Substitutions in a helical minibinder against fungal profilin

The binder covers a surface of fungal profilin, an actin-binding protein, where β-strands run alongside helices. Exposed aromatic and aliphatic side chains lie there among charged and polar ones, and the 64-residue binder lays two helices across them. All structures and binding outcomes described here are computational estimates, and none has been measured.

Target sequence: MSWQAYVDNNLVGTGKISKAAILGLQGGVWAASSGYTISPEEQKALTAGYVNSDGVQANGVRLGGQKFFCLQANKESIYGKKGGDGVVTAKCIQCILVGEYAAPTQPGEATKVVEGLADYLRGVGY

Starting binder: QQRREDEALIDIIEALLEIFSEEHDRIEAQGQGEKILEEIVAVKRRLQRYYEIVQRRLRRQEDQ

In silico complex, binder last:
Amino acid sequence: MSWQAYVDNNLVGTGKISKAAILGLQGGVWAASSGYTISPEEQKALTAGYVNSDGVQANGVRLGGQKFFCLQANKESIYGKKGGDGVVTAKCIQCILVGEYAAPTQPGEATKVVEGLADYLRGVGY
Amino acid sequence: QQRREDEALIDIIEALLEIFSEEHDRIEAQGQGEKILEEIVAVKRRLQRYYEIVQRRLRRQEDQ
């Protein structure tokens, strides 16, 4: 299955994720849903947040030109929220999954989708 | 009952984190208040730690 197929089928296709991307830990967008642009600056800030969360805590989680307040940041997950909308990110072995959700989707529904795919990818080495 | 309490804690912690994040941005925009910003960051980190604990507890219950 291609990286774009993971984005299209396992993230956006669930109906719980409005915009999704897969980012390489060494940089670069492996795949992204239509129109979802994550800038090199946003990619770098997110990856740095997994090493040390001070930046995302102070400046928010910035993805797709939007700022989400940092809801959670640890070595495996960084979550952001912006009112009823939000973003779930999960770090795998070689990549980071990014999934935005919008009201009325509940945060837990989006989290389950993104973390479920992350668990699978970690289990197969990615 | 424990599940309902954990769901309520999640909602309360999320609301507090949003309020403190908005307060942080407001004070930072004013250009003064470094000590206050440090205190807000410290409180947010404590709340985030507890949020992680409750969230993991809820996920274990959902996986059963």
């Amino acid at each position: 299955m291609s990286w774009q197929a993971y984005v299209d089928n396992n993230l956006v296709g669930t109906g719980k994720i409005s915009k999704a991307a897969i980012l390489g830990l060494q940089g670069g967008v492996w795949a992204a849903s239509s129109g979802y642009t994550i800038s090199p600056e946003e990619q770098k800030a997110l990856t740095a947040g997994y090493v040390n969360s001070d930046g995302v805590q102070a400046n928010g989680v910035r993805l797709g030109g939007q700022k989400f307040f940092c809801l959670q940041a640890n070595k495996e997950s960084i979550y952001g929220k912006k009112g009823g909308d939000g973003v779930v990110t999960a770090k795998c072995i070689q990549c980071i999954l990014v999934g935005e959700y919008a009201a009325p989707t509940q945060p837990g529904e989006a989290t389950k989708v993104v973390e479920g795919l992350a668990d699978y990818l970690r289990g197969v080495g990615y | 009952q424990q599940r309902r309490e954990d769901e309520a804690l999640i909602d309360i912690i999320e609301a507090l984190l949003e309020i403190f994040s908005e307060e942080h941005d407001r004070i930072e925009a004013q250009g003064q208040g470094e000590k206050i910003l440090e205190e807000i960051v410290a409180v947010k980190r404590r709340l985030q730690r507890y949020y992680e604990i409750v969230q993991r507890r809820l996920r274990r219950q959902e996986d059963q």

Every substitution is in the binder. Each mutant is made from, and compared with, the best design so far, called the incumbent.

1. Glu14Asp/Glu52Ile is predicted to impair binding severely. In the starting design, Glu14 on helix 1 rests against target Leu71 and Lys81, while Glu52 on helix 2 touches target Gln72 and hydrogen-bonds to Asn74. Aspartate shortens the reach of the former, and isoleucine cannot make the side-chain hydrogen bond of the latter. The mutant cannot be placed reliably, and either change could be responsible.

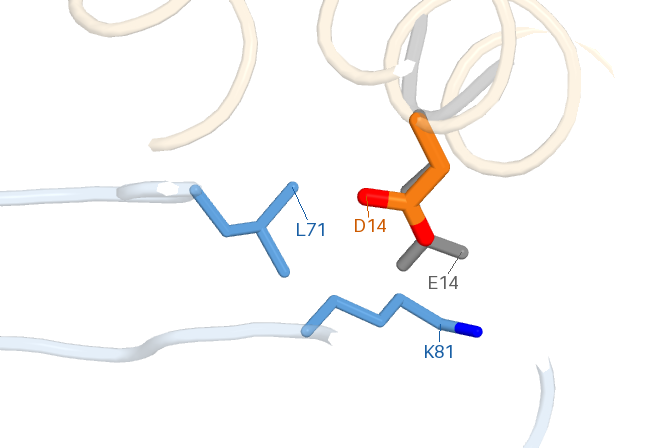
Glu14Asp, overlaid on the earlier pose near target Leu71 and Lys81, with the old side chain gray, the new one orange and target residues blue. Here and below, any dashes link polar atoms that lie close in one sampled model; the text goes by what most predictions agree on, which may be fewer bonds.

2. Glu28Lys/Tyr51Trp ranks far better and becomes the incumbent. Position 28 on helix 1, previously without a steady partner, now hydrogen-bonds to target Asn59. On helix 2, Trp51 keeps the tyrosine's contact with target Leu71 but not with Gln72; its broader ring may cover the leucine better. Helix 1 gains a salt bridge from Glu14 to target Lys81 and hydrogen bonds from Glu18 to the target Gly83 backbone and from Ser21 to target Lys67, although some packing is lost. The credit cannot be divided between the substitutions.

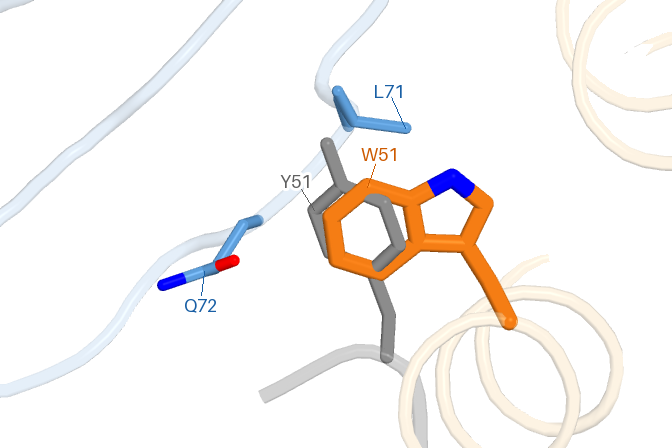
Tyr51Trp with target Leu71 and Gln72.

3. Glu14Asp/Tyr50Gly is computed to be strongly unfavorable and yields no dependable pose. Glu14 lies against target Phe69 and Leu71 while pairing with Lys81, an arrangement a shorter acid may struggle to reproduce. Tyr50 has no steady target contact, but glycine could destabilize helix 2.

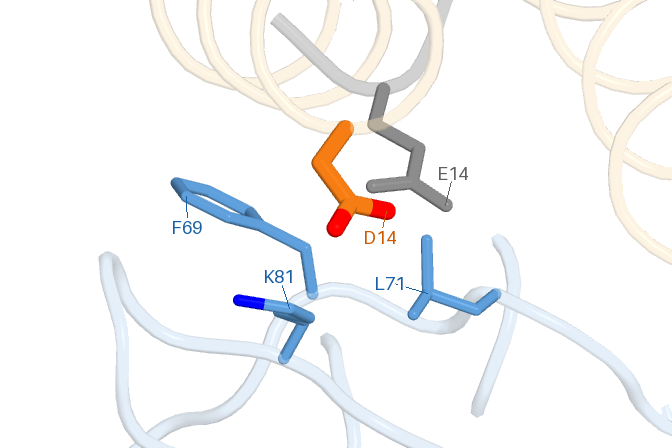
Glu14Asp with target Phe69, Leu71 and Lys81.

4. Glu18Lys/Glu22Asp ranks worse. On helix 1, Lys18 still lies on target Phe69 but gives up the Gly83 backbone bond, and Asp22 loses the glutamate's marginal touch on target Lys67. Ser21 also lets go of target Lys67, and Asp25 of target Arg62, despite added packing by Leu17 and Trp51. A positive charge may suit this lysine-rich region poorly.

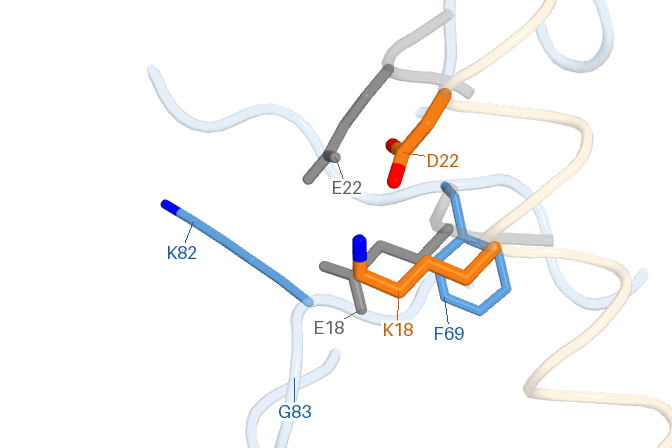
Glu18Lys/Glu22Asp with target Phe69, Lys82 and Gly83.

5. Glu14Asp/Gln48Ser is predicted to be very harmful. Gln48, on helix 2, hydrogen-bonds to target Gln57 and the Cys70 backbone and packs against Leu71. Both substitutions shorten side chains bordering that leucine, but with no reliable model of the complex their effects cannot be separated.

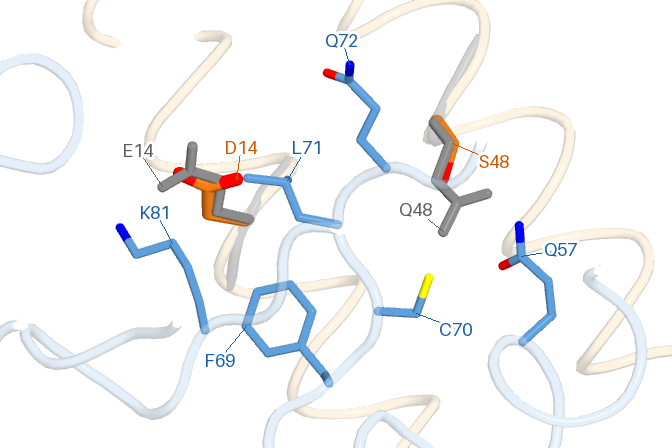
Gln48Ser/Glu14Asp, overlaid on the earlier pose, with target Gln57, Cys70, Leu71 and Lys81.

6. Glu18Val/Val41Leu ranks far worse, and its position on the target is uncertain. Valine removes the carboxylate next to target Phe69 and Gly83, and its β-branched shape is less suited to a helix. Leucine adds bulk where Val41, on helix 2, already meets target Ala58, which may cause crowding.

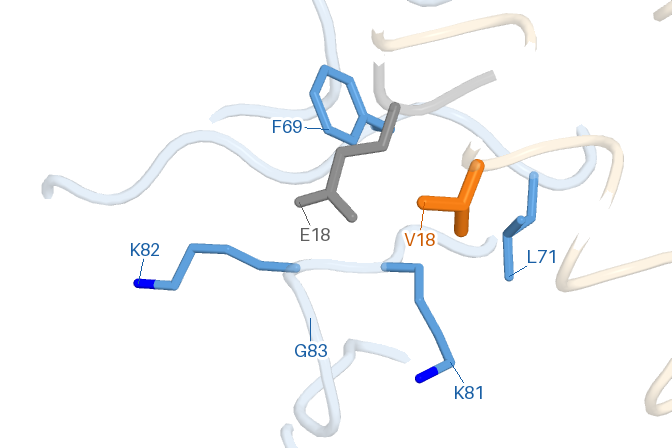
Glu18Val with target Phe69, Lys81, Lys82 and Gly83.

7. Ser21Ala/Arg45Ile is predicted to impair binding greatly. Ala21 settles against target Phe69 in place of the serine's hydrogen bonding to Lys67. On helix 2, Arg45 forms a salt bridge with target Asp54 and lies along Gln57, whereas Ile45 holds neither. The binder's Asp25 also parts from target Arg62. The loss of charge pairing is a plausible cause.

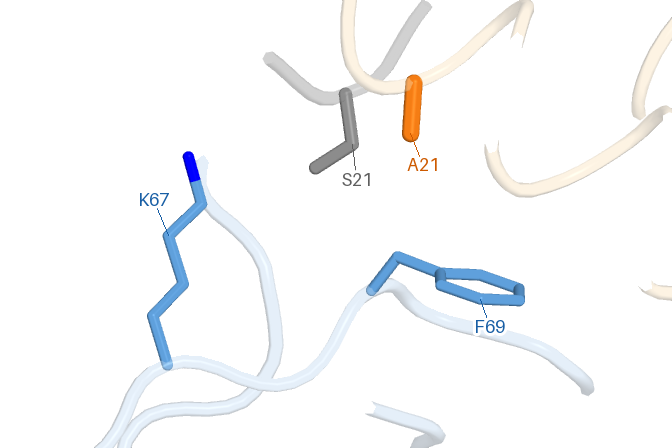
Ser21Ala with target Lys67 and Phe69.

8. Glu18Arg/Arg45Trp is computed to be highly unfavorable, with no credible pose. Arg18 reverses the charge beside target Phe69 and the nearby lysines. Trp45 presents a bulky, neutral ring to target Asp54, which cannot replace the arginine's salt bridge.

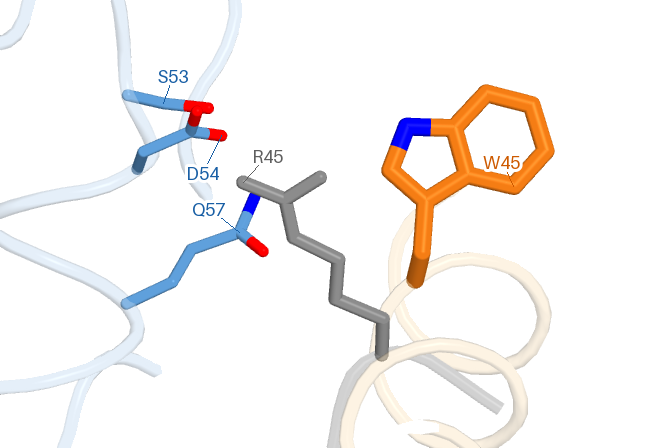
Arg45Trp with target Ser53, Asp54 and Gln57.

9. Glu18Leu/Gln48His ranks far below the incumbent and cannot be positioned with confidence. Leucine could in principle pack on target Phe69, but it lacks the glutamate's charge and polar tip. Histidine is polar, yet its rigid ring may fit poorly where Gln48 reaches between target Gln57 and Cys70.

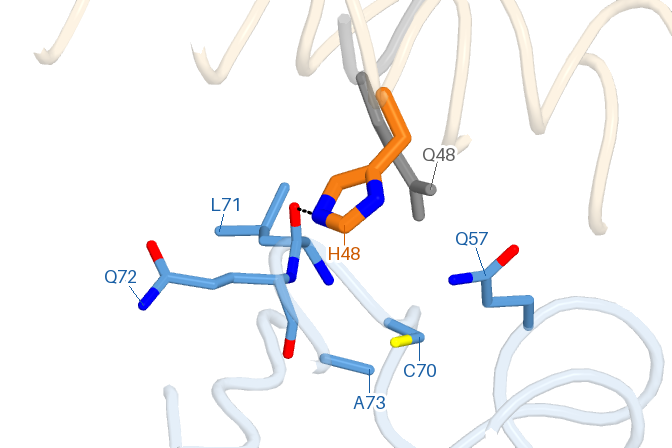
Gln48His with target Gln57, Cys70, Leu71 and Gln72.

10. For Leu17Met/Glu18Ile, the predicted harm is large and no pose is dependable. These neighbors on helix 1 both rest on target Phe69 in the incumbent. Methionine keeps position 17 hydrophobic but makes it more flexible, while isoleucine removes the acid at 18. A wholly nonpolar pair is apparently not enough for this aromatic patch.

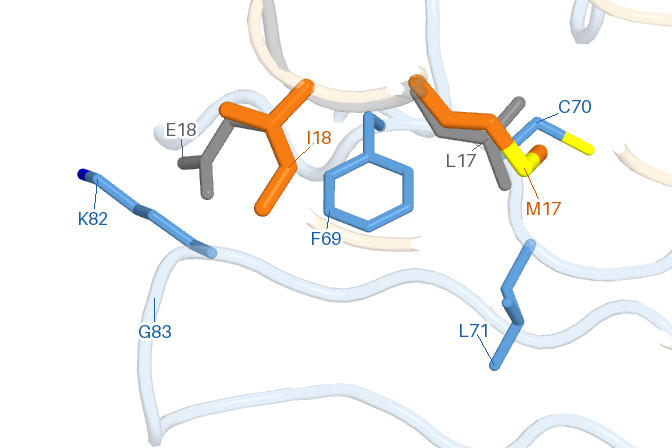
Glu18Ile/Leu17Met, overlaid on the earlier pose, with target Phe69, Leu71, Lys82 and Gly83.

11. Glu14Arg/Gln48Phe is predicted to impair binding sharply. Arg14 would face target Lys81 with a like charge, and the Phe48 ring cannot hydrogen-bond to target Gln57 or Cys70 as glutamine does. Repulsion and lost polar pairing are both possible causes, though the mutant gives no trustworthy pose in which to check them.

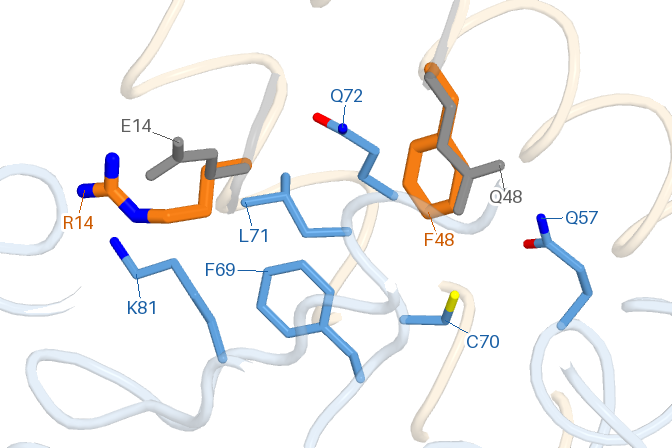
Gln48Phe/Glu14Arg, overlaid on the earlier pose, with target Gln57, Cys70, Leu71 and Lys81.

12. Glu18Val/Arg45Ala ranks much worse and has no well-defined placement. The substitutions strip a charge from each helix: the acid beside target Phe69 and Gly83, and the base paired with target Asp54. Alanine is also probably too short to lie along target Gln57.

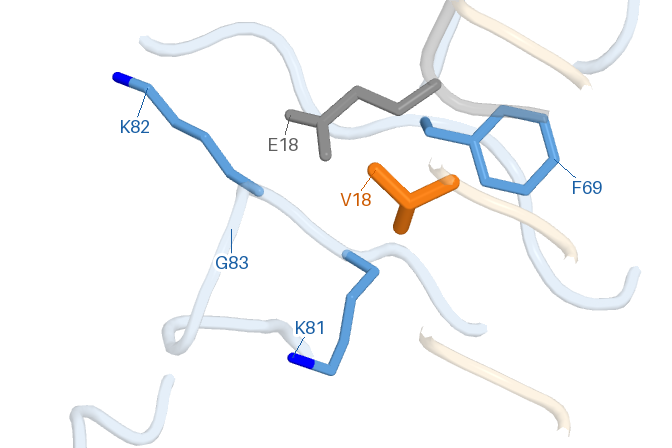
Glu18Val with target Phe69, Lys81, Lys82 and Gly83.

13. Glu14Val/Gln48Leu is computed to be very unfavorable, again without a reliable pose. Both positions border target Leu71, so hydrophobic side chains might seem suitable. However, valine cannot pair with target Lys81, and leucine cannot take over the hydrogen bonds to target Gln57 and Cys70. The leucine's surroundings appear to need polar partners.

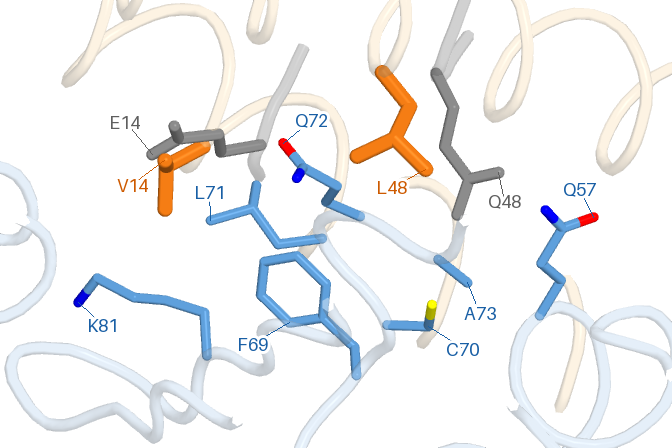
Gln48Leu/Glu14Val with target Gln57, Cys70, Leu71 and Lys81.

14. Glu18Asp/Ser21Thr ranks far worse. Asp18 stays on target Phe69 and trades the Gly83 backbone bond for a salt bridge to Lys82, which the binder's Glu22 also engages. Thr21 packs against target Phe69 instead of bonding to Lys67. These exchanges do not readily explain so large a drop, but they show that new salt bridges need not improve a design.

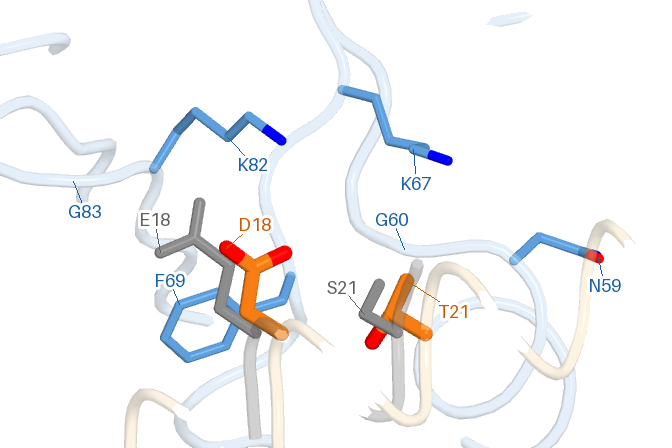
Ser21Thr/Glu18Asp with target Lys67, Phe69, Lys82 and Gly83.

15. Gln48Ser/Gln55Phe is predicted to improve binding, and both substitutions are carried forward. Ser48 keeps the hydrogen bond to target Gln57 and bonds to the backbone of Leu71 rather than Cys70. Farther along helix 2, Gln55 has no steady partner, whereas Phe55 packs against target Tyr79, Pro107 and Thr111, a surface well suited to an aromatic ring. Leu17 regains target Leu71, and Trp51 reaches target Gln72. The hydrogen bonds from Glu18 to target Gly83 and from Ser21 to target Lys67 disappear, so they seem dispensable here. The new aromatic packing is a likely source of the gain, though it is not isolated. Serine at 48, also present in mutant 5, is evidently acceptable in this combination.

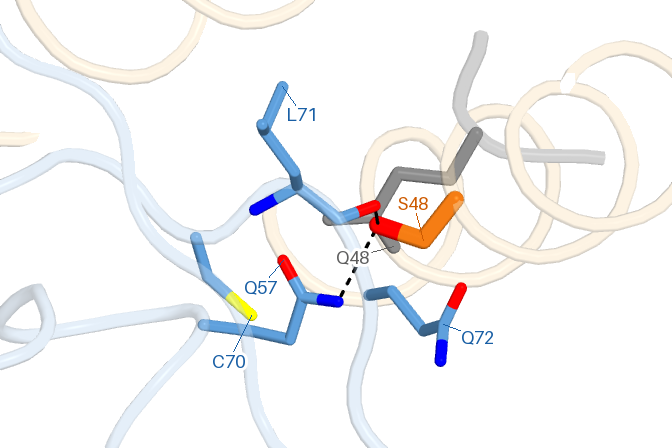
Gln48Ser with target Gln57, Cys70, Leu71 and Gln72.

16. Glu18Val/Glu52Lys is predicted to be severely harmful and leaves the pose unresolved. By now Glu18 only packs on target Phe69, so its shape or charge may matter more than its former hydrogen bond. Lys52 meanwhile puts a hydrogen-bond donor and a positive charge where glutamate accepts a bond from target Asn74.

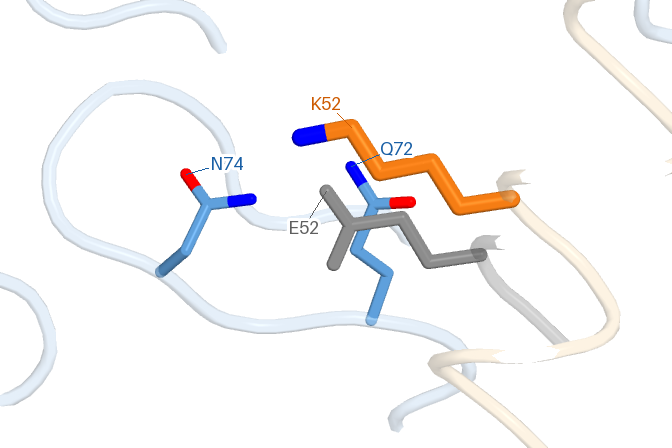
Glu52Lys with target Gln72 and Asn74.

17. Glu14Asp/Phe55His ranks far worse. Asp14 preserves the salt bridge to target Lys81 but no longer packs against that residue or Leu71. The smaller, more polar His55 makes no steady contact with target Tyr79, Pro107 or Thr111, and Arg45 slips off target Gln57. Lost nonpolar contact on both helices probably accounts for the decline.

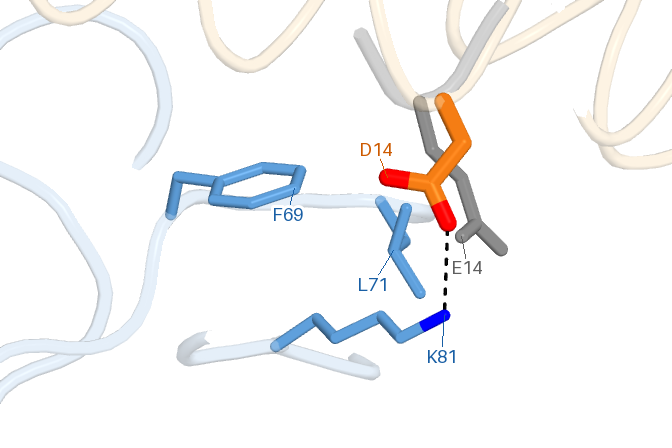
Glu14Asp with target Phe69, Leu71 and Lys81.

18. His24Tyr/Arg45Lys is computed to be favorable and becomes the incumbent. On helix 1, Tyr24 still packs on target Ala58 but drops the histidine's bond to its backbone. Lys45 retains both the salt bridge to target Asp54 and the contact with Gln57, suggesting that either long basic side chain serves. Lys28 loses its bond to target Asn59. With no contact gained, the reason for the improvement is unclear.

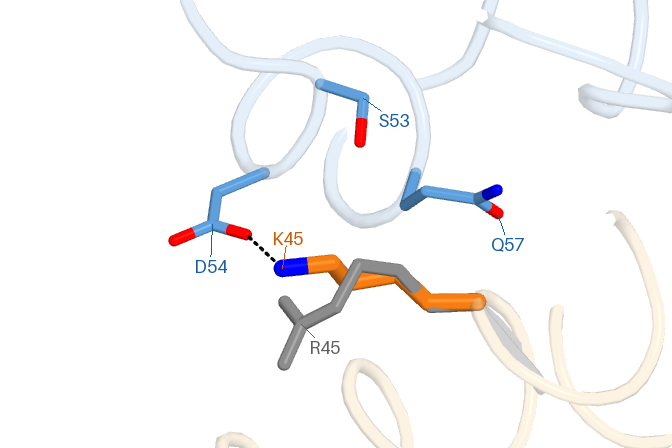
Arg45Lys with target Ser53, Asp54 and Gln57.

19. Glu14Asp/Val41Phe is predicted to impair binding. Asp14 again keeps the salt bridge to target Lys81 while losing its packing. Phe41 adds target Gln57 to the valine's contacts with Asp54 and Ala58, but Lys44 and Lys45 stop packing on Gln57, and Ser48 loses its hydrogen bond to it. The ring may displace these neighbors, a cost that new contacts made by Ser21, Lys28 and Lys44 do not appear to repay.

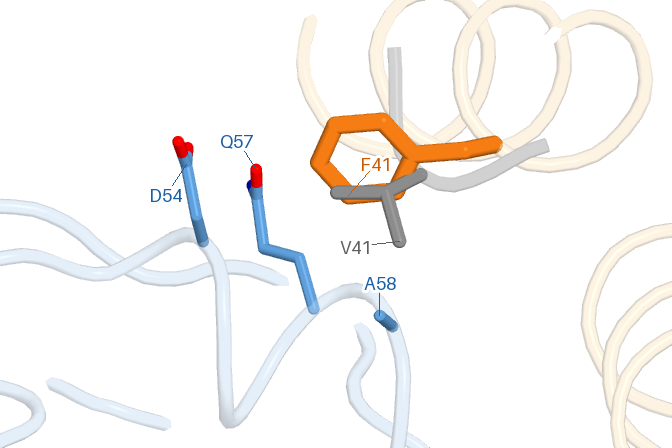
Val41Phe with target Asp54, Gln57 and Ala58.

The best design overall is mutant 18, which carries His24Tyr/Glu28Lys/Arg45Lys/Gln48Ser/Tyr51Trp/Gln55Phe. It ranks far better than the starting binder, and its interface is predicted with confidence.

Final binder: QQRREDEALIDIIEALLEIFSEEYDRIKAQGQGEKILEEIVAVKKRLSRYWEIVFRRLRRQEDQ

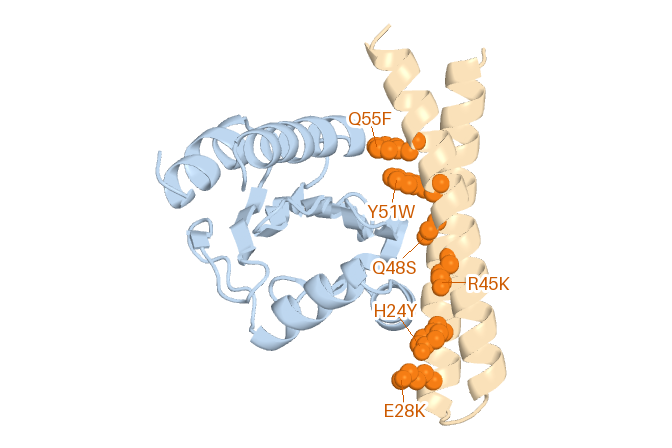
The final complex, with the target pale blue, the binder pale orange and side chains that differ from the start as orange spheres.

Against this profilin surface, the predictions favor a hydrophobic center with matched polar groups around it. On helix 1, Leu17 covers target Phe69 and Leu71, Tyr24 rests on target Ala58, and Asp25 pairs with target Lys67. Glutamate is favored at 14, where it both packs on target Leu71 and pairs with Lys81, and at 18, against target Phe69. Every mutant altering either glutamate ranks worse, although each also carries a second substitution.

On helix 2, the predictions favor large aromatic side chains at 51 and 55: tryptophan over target Leu71, Gln72 and Tyr79, and phenylalanine against target Tyr79, Pro107 and Thr111, with the binder's Arg59 also touching that threonine. Position 45 suits lysine or arginine opposite target Asp54. Position 48 suits serine or glutamine, which join Lys44 in hydrogen-bonding to target Gln57, and position 52 suits glutamate beside target Asn74. The changes to avoid, as judged from paired substitutions, are shortening, neutralizing or reversing the acids at 14 and 18, removing the charge at 45, replacing Glu52 with isoleucine or lysine, placing rings or leucine at 48, enlarging Val41, and exchanging Phe55 for a more polar ring.